# Reshaping a minibinder for a YolD-like protein

The target, a YolD-like family protein from Bacillus sp. EB01, is represented by this sequence: MGIRDRGSLECRGFEEIEENILFAMEFAIPARIKIWDNRFFKECRGMIHRLDEINKVLYLETEEGRMIKITFSDIIEAFSEDT

The starting binder has 94 residues: SARRALELLDRLHDRLMARVDRLEAAGRVKRAAFIRDHLARMRREGRRLIENGAADEIEEILAALEEREKSSGKSGAAELEIHMMRIARRRAAQ

Structure prediction before any mutation:
């Protein structure tokens, strides 16, 4: 049994992902970030607090108030809720 | 003061609406409509918090964001929203 293809999402350029993130931050729109976490896709939703270009991480605060640290390389997709 | 916090909030709102106007002019009409509605909700929430005892906290962040925007070009709207969410959570827990 072969390993399932993770789909075309891994082929998306980082520029599109970055553009969506910056847009959500500019207008304070909640973002949906799909990440690859070991063998599973998971989705984090919340307000993007900031981007750390030096350490290559994104900080997202959920509605519950939990701060999530997301490594850029784990990001498969990023959308603002208006998309 | 509440008056100053409301003035700073309205100024931020106006700057963000100008950015939305540019989106609409560029043909992003549905997106612009969504963002206008979202910004109106943010403004209402900000006003509510200011009038219910959070004026000093919100004034401080708004003043800092406005000053930082002069050099960075970034509005800081996400940072304001995060602070407002934190304020609302604290009040709900009381």
């Amino acid at each position: 049994m072969g390993i399932r293809d993770r789909g075309s999402l891994e082929c998306r350029g980082f520029e599109e992902i970055e553009e969506n993130i910056l847009f959500a931050m500019e207008f304070a729109i909640p973002a949906r970030i799909k990440i690859w976490d070991n063998r599973f896709f998971k989705e984090c939703r919340g307000m993007i607090h900031r981007l750390d270009e030096i350490n290559k991480v994104l900080y997202l605060e959920t509605e519950e108030g939990r701060m999530i640290k997301i490594t850029f390389s784990d990001i498969i997709e990023a959308f603002s809720e208006d998309t | 003061s509440a008056r100053r916090a409301l003035e700073l909030l309205d100024r931020l709102h106006d700057r963000l609406m100008a950015r939305v106007d540019r989106l609409e002019a560029a043909g992003r009409v549905k997106r612009a409509a969504f963002i206008r509605d979202h910004l109106a909700r943010m403004r209402r929430e900000g006003r509510r918090l200011i009038e219910n005892g959070a004026a000093d906290e919100i004034e401080e962040i708004l003043a800092a964001l406005e000053e930082r925007e002069k050099s960075s070009g970034k509005s800081g709207a996400a940072e304001l929203e995060i602070h407002m969410m934190r304020i609302a959570r604290r009040r709900a827990a009381q």

The site has two neighbouring patches. Binder helices 1 and 2 gather around the target's helical Phe23 and Phe27 and the loop holding Ala28 and Ile29. Binder helix 4 lies across the target's strand residues Met47, His49 and Glu61.

All structures and binding effects here are model predictions, so experiments might show something different. Each variant is built on the best design so far and compared with it, and every replacement is in the binder.

## Arginine 31 to serine, histidine 38 to arginine

Predicted binding is greatly reduced, and no reliable complex emerges. In helix 2, Arg31 originally touches target Phe23, Ser80 and Asp82, while His38 hydrogen-bonds to the target backbone at Phe27 and Ala28. Serine may be too short or arginine too long; we cannot separate the two.

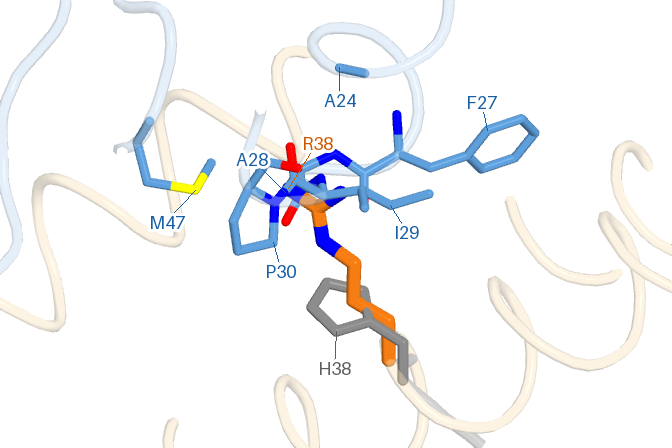
Histidine 38 to arginine, overlaid on the earlier pose near target Phe27, Ala28 and Ile29, with the old side chain gray, the new orange and target residues blue. Only one of the repeated predictions is pictured each time, with dashes for its possible hydrogen bonds; the text follows the consensus of the predictions, so the two can differ.

## Leucine 23 to isoleucine, isoleucine 82 to leucine

Predicted binding is essentially unchanged, so we keep the starting design. Ile23, in helix 1, still meets both target phenylalanines. Leu82, in helix 4, retains target Met47 and His49 and adds Glu61. Exchanging these isomers preserves hydrophobic bulk, which probably explains the tolerance.

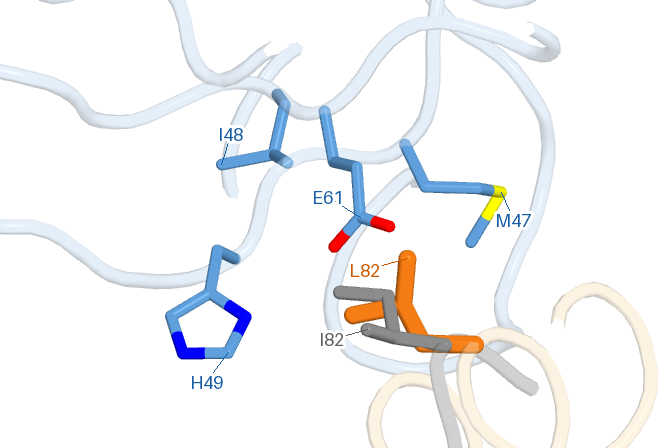
Isoleucine 82 to leucine, beside target Met47, His49 and Glu61.

## Arginine 31 to isoleucine, alanine 78 to lysine

This variant ranks about level and is not adopted. Ile31 keeps target Phe23 but gives up the hydrogen bond to Ser80 and salt bridge to Asp82. In helix 4, Lys78 trades contact with target Met25 for a hydrogen bond to the His49 backbone. Either Arg31's polar contacts are dispensable, or the lysine compensates.

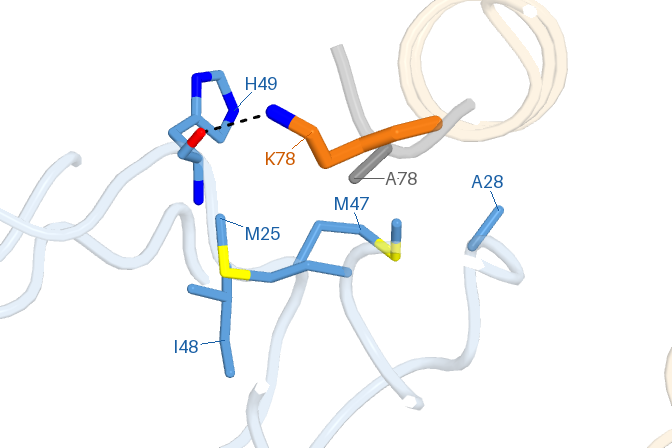
Alanine 78 to lysine, near target Met25 and His49.

## Arginine 19 to glutamate, methionine 85 to phenylalanine

The variant ranks far lower, without a trustworthy binding pose. Arg19, in helix 1, forms a salt bridge with target Glu26, so a glutamate there plausibly brings repulsion. Met85, in helix 4, only grazes the target, and a rigid ring might also fit poorly.

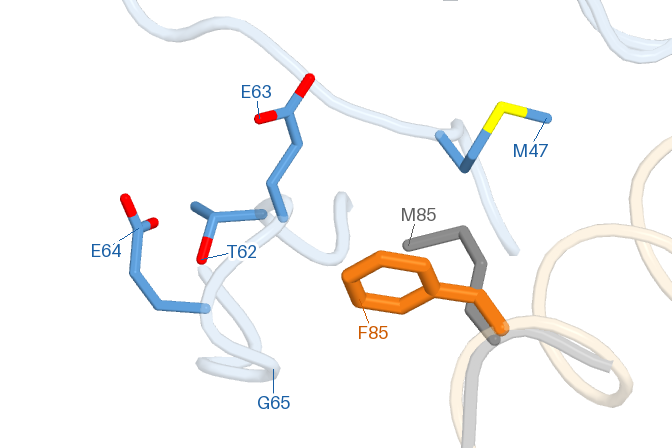
Methionine 85 to phenylalanine, overlaid on the earlier pose near target Met47, Thr62 and Glu63.

## Arginine 31 to lysine, isoleucine 35 to alanine

Predicted binding is improved, making this the best design so far. Lys31 stays against target Phe23 and hydrogen-bonds to Asn20 instead of reaching Ser80 and Asp82. Ala35, in helix 2, still touches both target phenylalanines. Binder Phe34, Glu81 and Met85 gain packing, perhaps through closer seating, although similar gains accompany the preceding level-ranking variants.

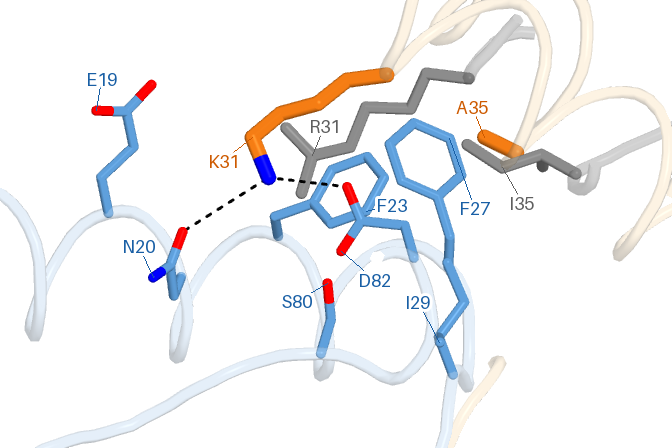
Arginine 31 to lysine and isoleucine 35 to alanine, near target Asn20, Phe23 and Phe27.

## Arginine 19 to valine, leucine 23 to valine

Predicted affinity is much lower. Val19 keeps target Phe27 but cannot pair with Glu26. Val23 loses target Phe23 and hardly reaches Phe27, and binder Ala35 also slips off Phe23. Helix 1 appears to need longer side chains to cover this patch.

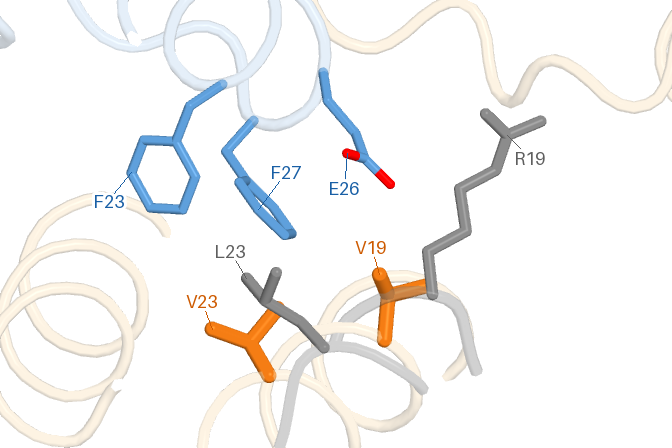
Arginine 19 and leucine 23 to valine, facing target Phe23, Glu26 and Phe27.

## Leucine 16 to methionine, alanine 35 to glutamate

This pair is predicted to bind far worse, with no dependable pose. Leu16, in helix 1, merely brushes target Glu26 and Phe27. Position 35 is the likelier cause, because glutamate would press a charge against the target's two aromatic rings.

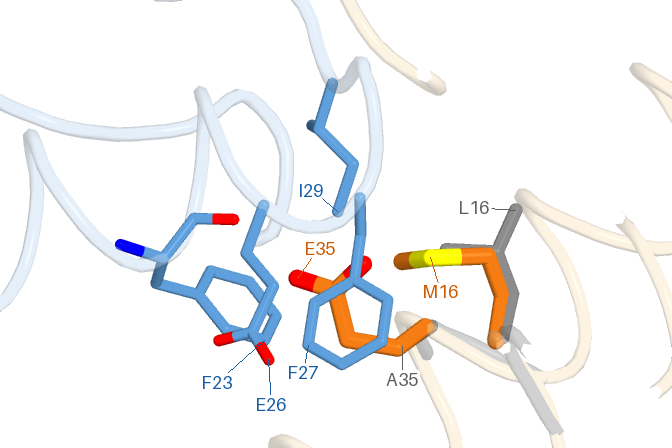
Leucine 16 to methionine and alanine 35 to glutamate, overlaid on the earlier pose near target Phe23, Glu26 and Phe27.

## Lysine 31 to valine, serine 75 to histidine

The ranking falls sharply. Val31 retains target Phe23 but loses the hydrogen bond to Asn20. His75, in a binder loop, turns a glancing contact with target Glu26 into packing and a backbone hydrogen bond. Since isoleucine at 31 was tolerated earlier, these contacts do not readily explain the drop.

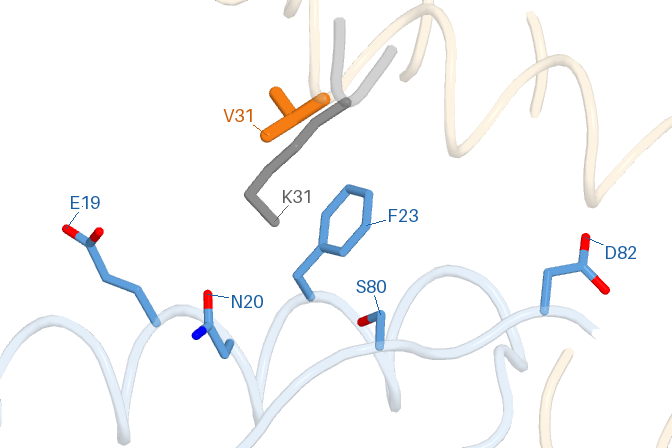
Lysine 31 to valine, near target Asn20 and Phe23.

## Leucine 39 to glycine, isoleucine 82 to leucine

Predicted binding is heavily reduced, and the pose becomes uncertain. We have seen Leu82 tolerated, so suspicion falls on glycine. It removes a helix 2 side chain that rests on target Phe27, and its flexibility tends to destabilize helices.

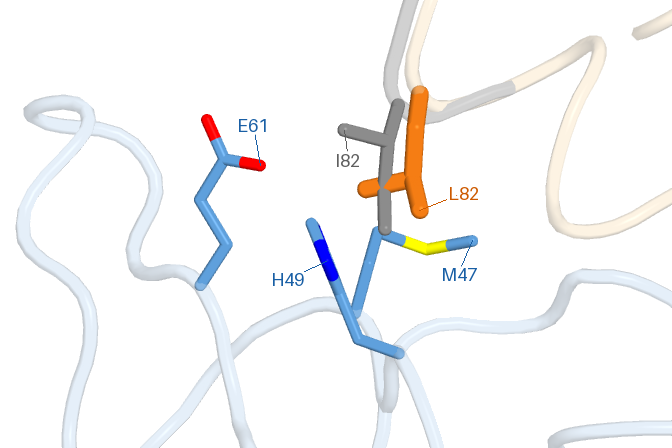
Isoleucine 82 to leucine, with target Met47, His49 and Glu61.

## Alanine 78 to lysine, arginine 89 to aspartate

This variant ranks much lower. Lys78 again bonds to the target's His49 backbone. In helix 4, Arg89 had paired with target Glu61, bonded to the Glu63 backbone and touched Glu64, whereas Asp89 makes no lasting contact. Reversing the charge beside this acidic cluster probably accounts for the loss.

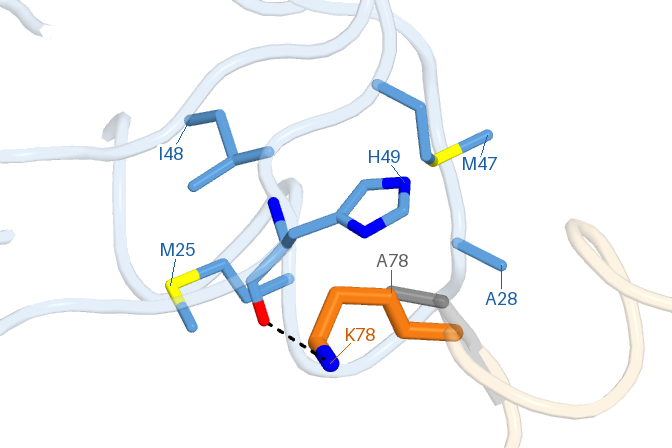
Alanine 78 to lysine, among target Met25, Ile48 and His49.

## Methionine 85 to glutamine, arginine 86 to phenylalanine

Predicted affinity drops steeply. Gln85 only skims target Met47, where methionine had packed. Next door in helix 4, Phe86 forfeits the salt bridge to target Glu61 and finds no stable partner. That missing charge pair is the more plausible cost.

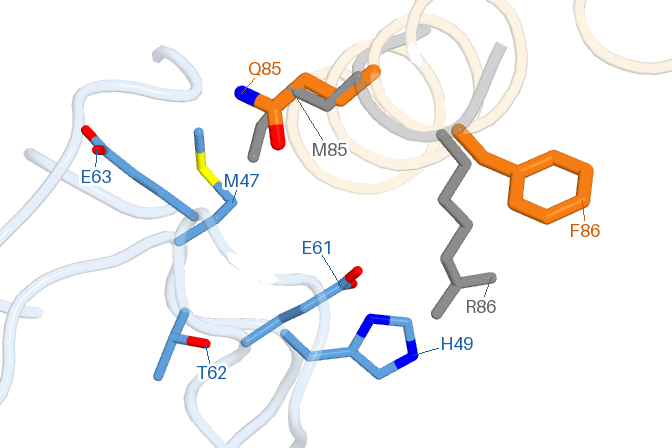
Methionine 85 to glutamine and arginine 86 to phenylalanine, near target Met47 and Glu61.

## Methionine 85 to proline, arginine 86 to tyrosine

Here the binder is predicted to bind far worse. Tyr86 offers target Glu61 a hydrogen bond in place of the salt bridge, and Pro85 loses target Met47. Binder Arg89 also lets go of target Glu61 and Glu63, possibly because proline distorts helix 4.

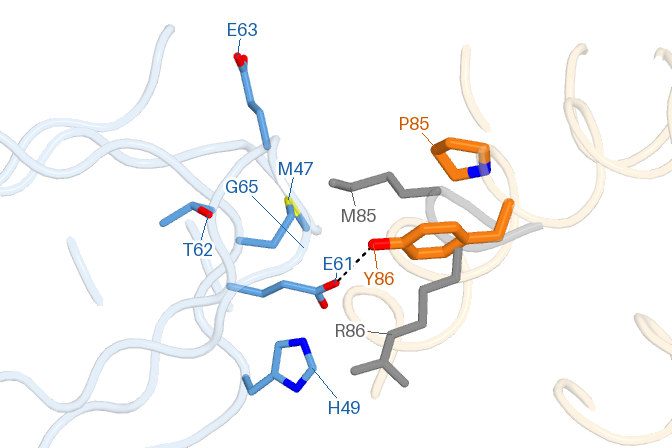
Methionine 85 to proline and arginine 86 to tyrosine, near target Met47, Glu61 and Glu63.

## Phenylalanine 34 to tyrosine, isoleucine 82 to leucine

Predicted binding is reduced. Tyr34, in helix 2, keeps phenylalanine's contacts with target Ile29, Glu81 and Asp82. Leu82 again reaches target Glu61, but binder Arg89 loses its salt bridge there. That loss may matter, though neither replacement can be singled out.

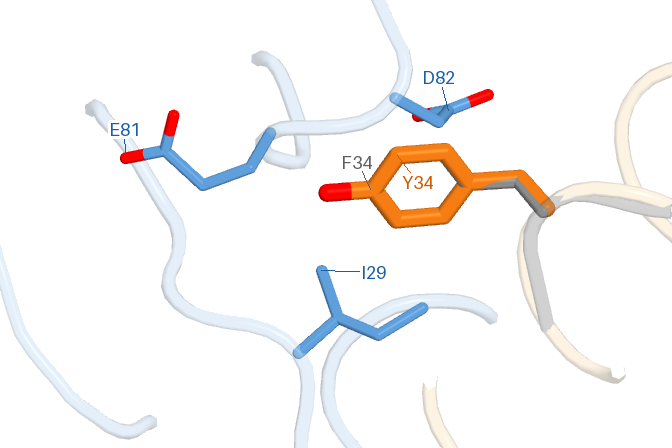
Phenylalanine 34 to tyrosine, beside target Ile29, Glu81 and Asp82.

## Leucine 39 to glutamate, alanine 78 to glutamate

The variant ranks far lower and has no convincing pose. Glu39 would put a charge where leucine covers target Phe27. Glu78 would add another where alanine lightly touches target Met25, Ala28, Met47 and Ile48. Both surroundings are largely nonpolar, and the acidic target may further disfavor negative charge.

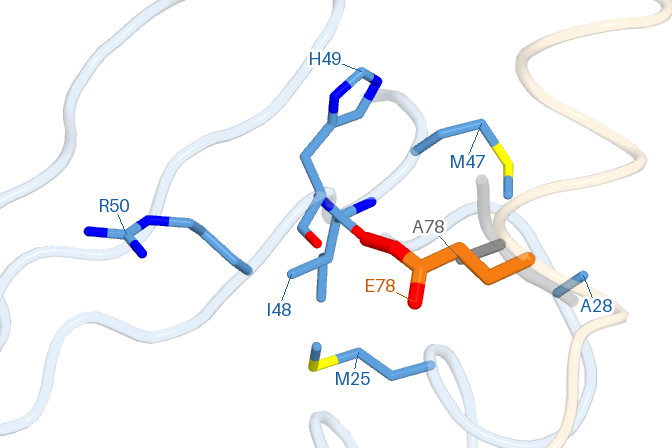
Alanine 78 to glutamate, near target Met25, Ala28, Met47 and Ile48.

## Phenylalanine 34 to glutamine, glutamate 81 to glutamine

Predicted affinity is higher, and both replacements are carried forward. Gln34 keeps target Ile29 and exchanges packing on target Glu81 and Asp82 for hydrogen bonds with Ser80. An amide seems better suited than a ring to this polar edge. The binder's Gln81, in helix 4, retains target Ala28 and Met47 while shedding a negative charge, which may also help.

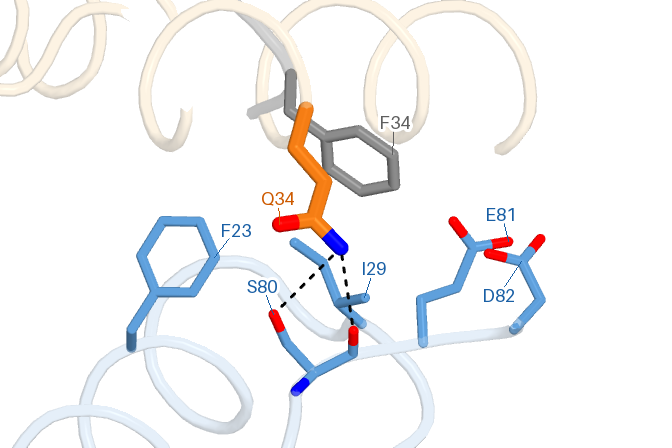
Phenylalanine 34 to glutamine, near target Ile29 and Ser80.

## Alanine 78 to serine, methionine 85 to glutamine

This variant is predicted to bind better and becomes the best design so far. Where alanine made only light contact, Ser78 packs on target Met25, forms a backbone-to-backbone hydrogen bond with it, and bonds to the Ile48 backbone. Binder Ser75 gains a bond to the target's Glu26 backbone, although binder His38 and Gln81 leave Ala28. Gln85 again loosens contact with target Met47, so serine is the likelier contributor.

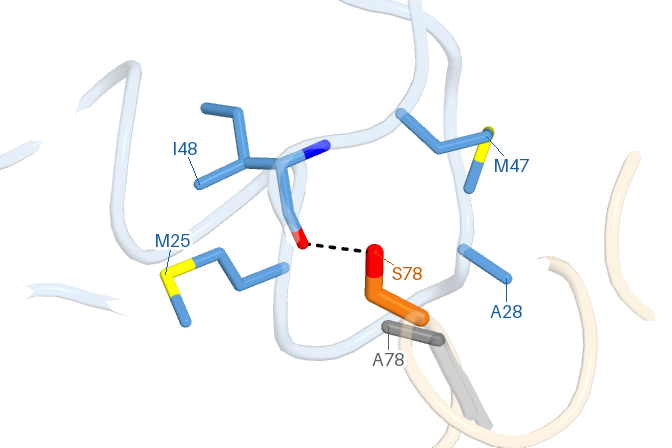
Alanine 78 to serine, beside target Met25 and Ile48.

## Alanine 35 to valine, alanine 77 to tryptophan

Predicted binding is greatly reduced, with no credible complex. Both alanines touch target Phe27, Ala77 doing so from helix 4. Position 35 originally accommodated isoleucine, so crowding by the much larger tryptophan is the more probable explanation.

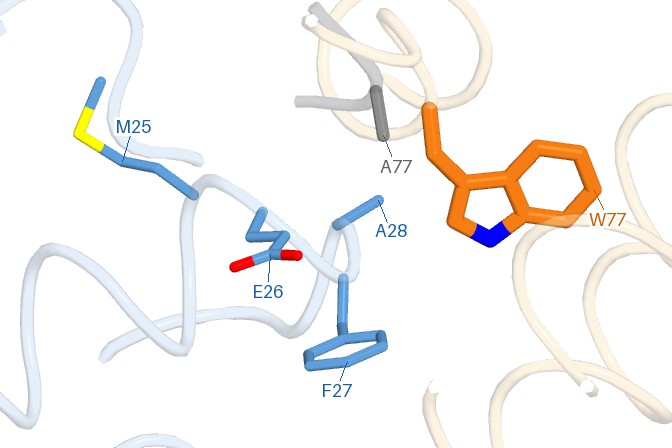
Alanine 77 to tryptophan, near target Glu26 and Phe27.

## Glutamine 34 to phenylalanine, serine 78 to threonine

This variant ranks lower. Phe34 returns to target Glu81 and Asp82, abandoning Ile29 and the Ser80 hydrogen bond. Thr78 bonds to the target's Met25 backbone but loses its packing there and the bond to Ile48. Binder His38 regains backbone bonds to target Phe27 and Ala28, apparently without making up the difference.

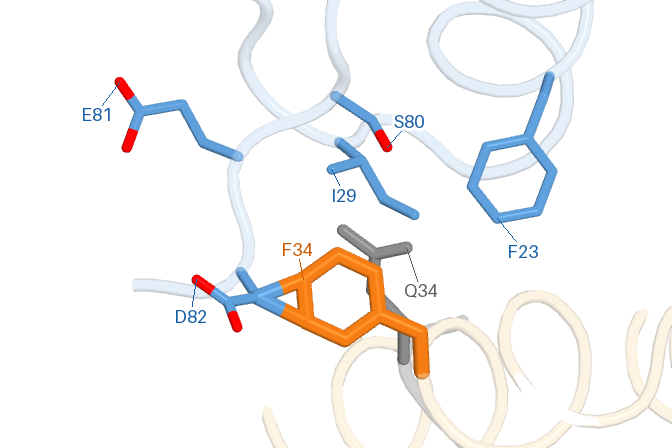
Glutamine 34 to phenylalanine, near target Ile29, Ser80, Glu81 and Asp82.

## The resulting design

The overall best is the variant that introduces Ser78 and Gln85, also carrying Lys31, Gln34, Ala35 and Gln81. It ranks far higher than the start, with a confidently predicted interface in which binder Lys31 and Arg28 now form salt bridges with target Glu19.

Its sequence is: SARRALELLDRLHDRLMARVDRLEAAGRVKKAAQARDHLARMRREGRRLIENGAADEIEEILAALEEREKSSGKSGASELQIHMQRIARRRAAQ

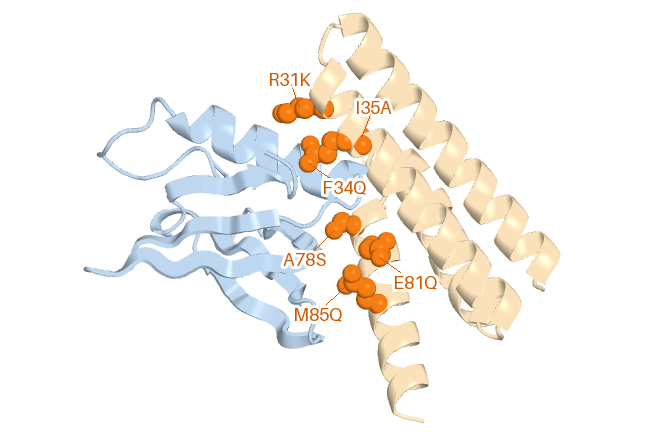
The final complex, with the target pale blue, the binder pale orange and side chains differing from the start as orange spheres.

## What this target wants

Because the replacements come in pairs, individual preferences remain inferences. The predictions favor nonpolar cover for target Phe23 and Phe27: leucine-sized side chains at binder positions 23 and 39, with alanines at 35 and 77. They also favor a leucine or isoleucine at 82, over target Met47 and His49.

Around that core, they favor binder Arg19 facing target Glu26, and Arg86 and Arg89 facing target Glu61. Lysine suits binder position 31, glutamine at 34 reaches target Ser80, and a small serine at 78 engages the target backbone, with neutral glutamines accepted at 81 and 85.

The predictions disfavor removing those arginines, placing acidic residues against the aromatic patch, adding bulk at 77, and putting glycine or proline into the contacting helices.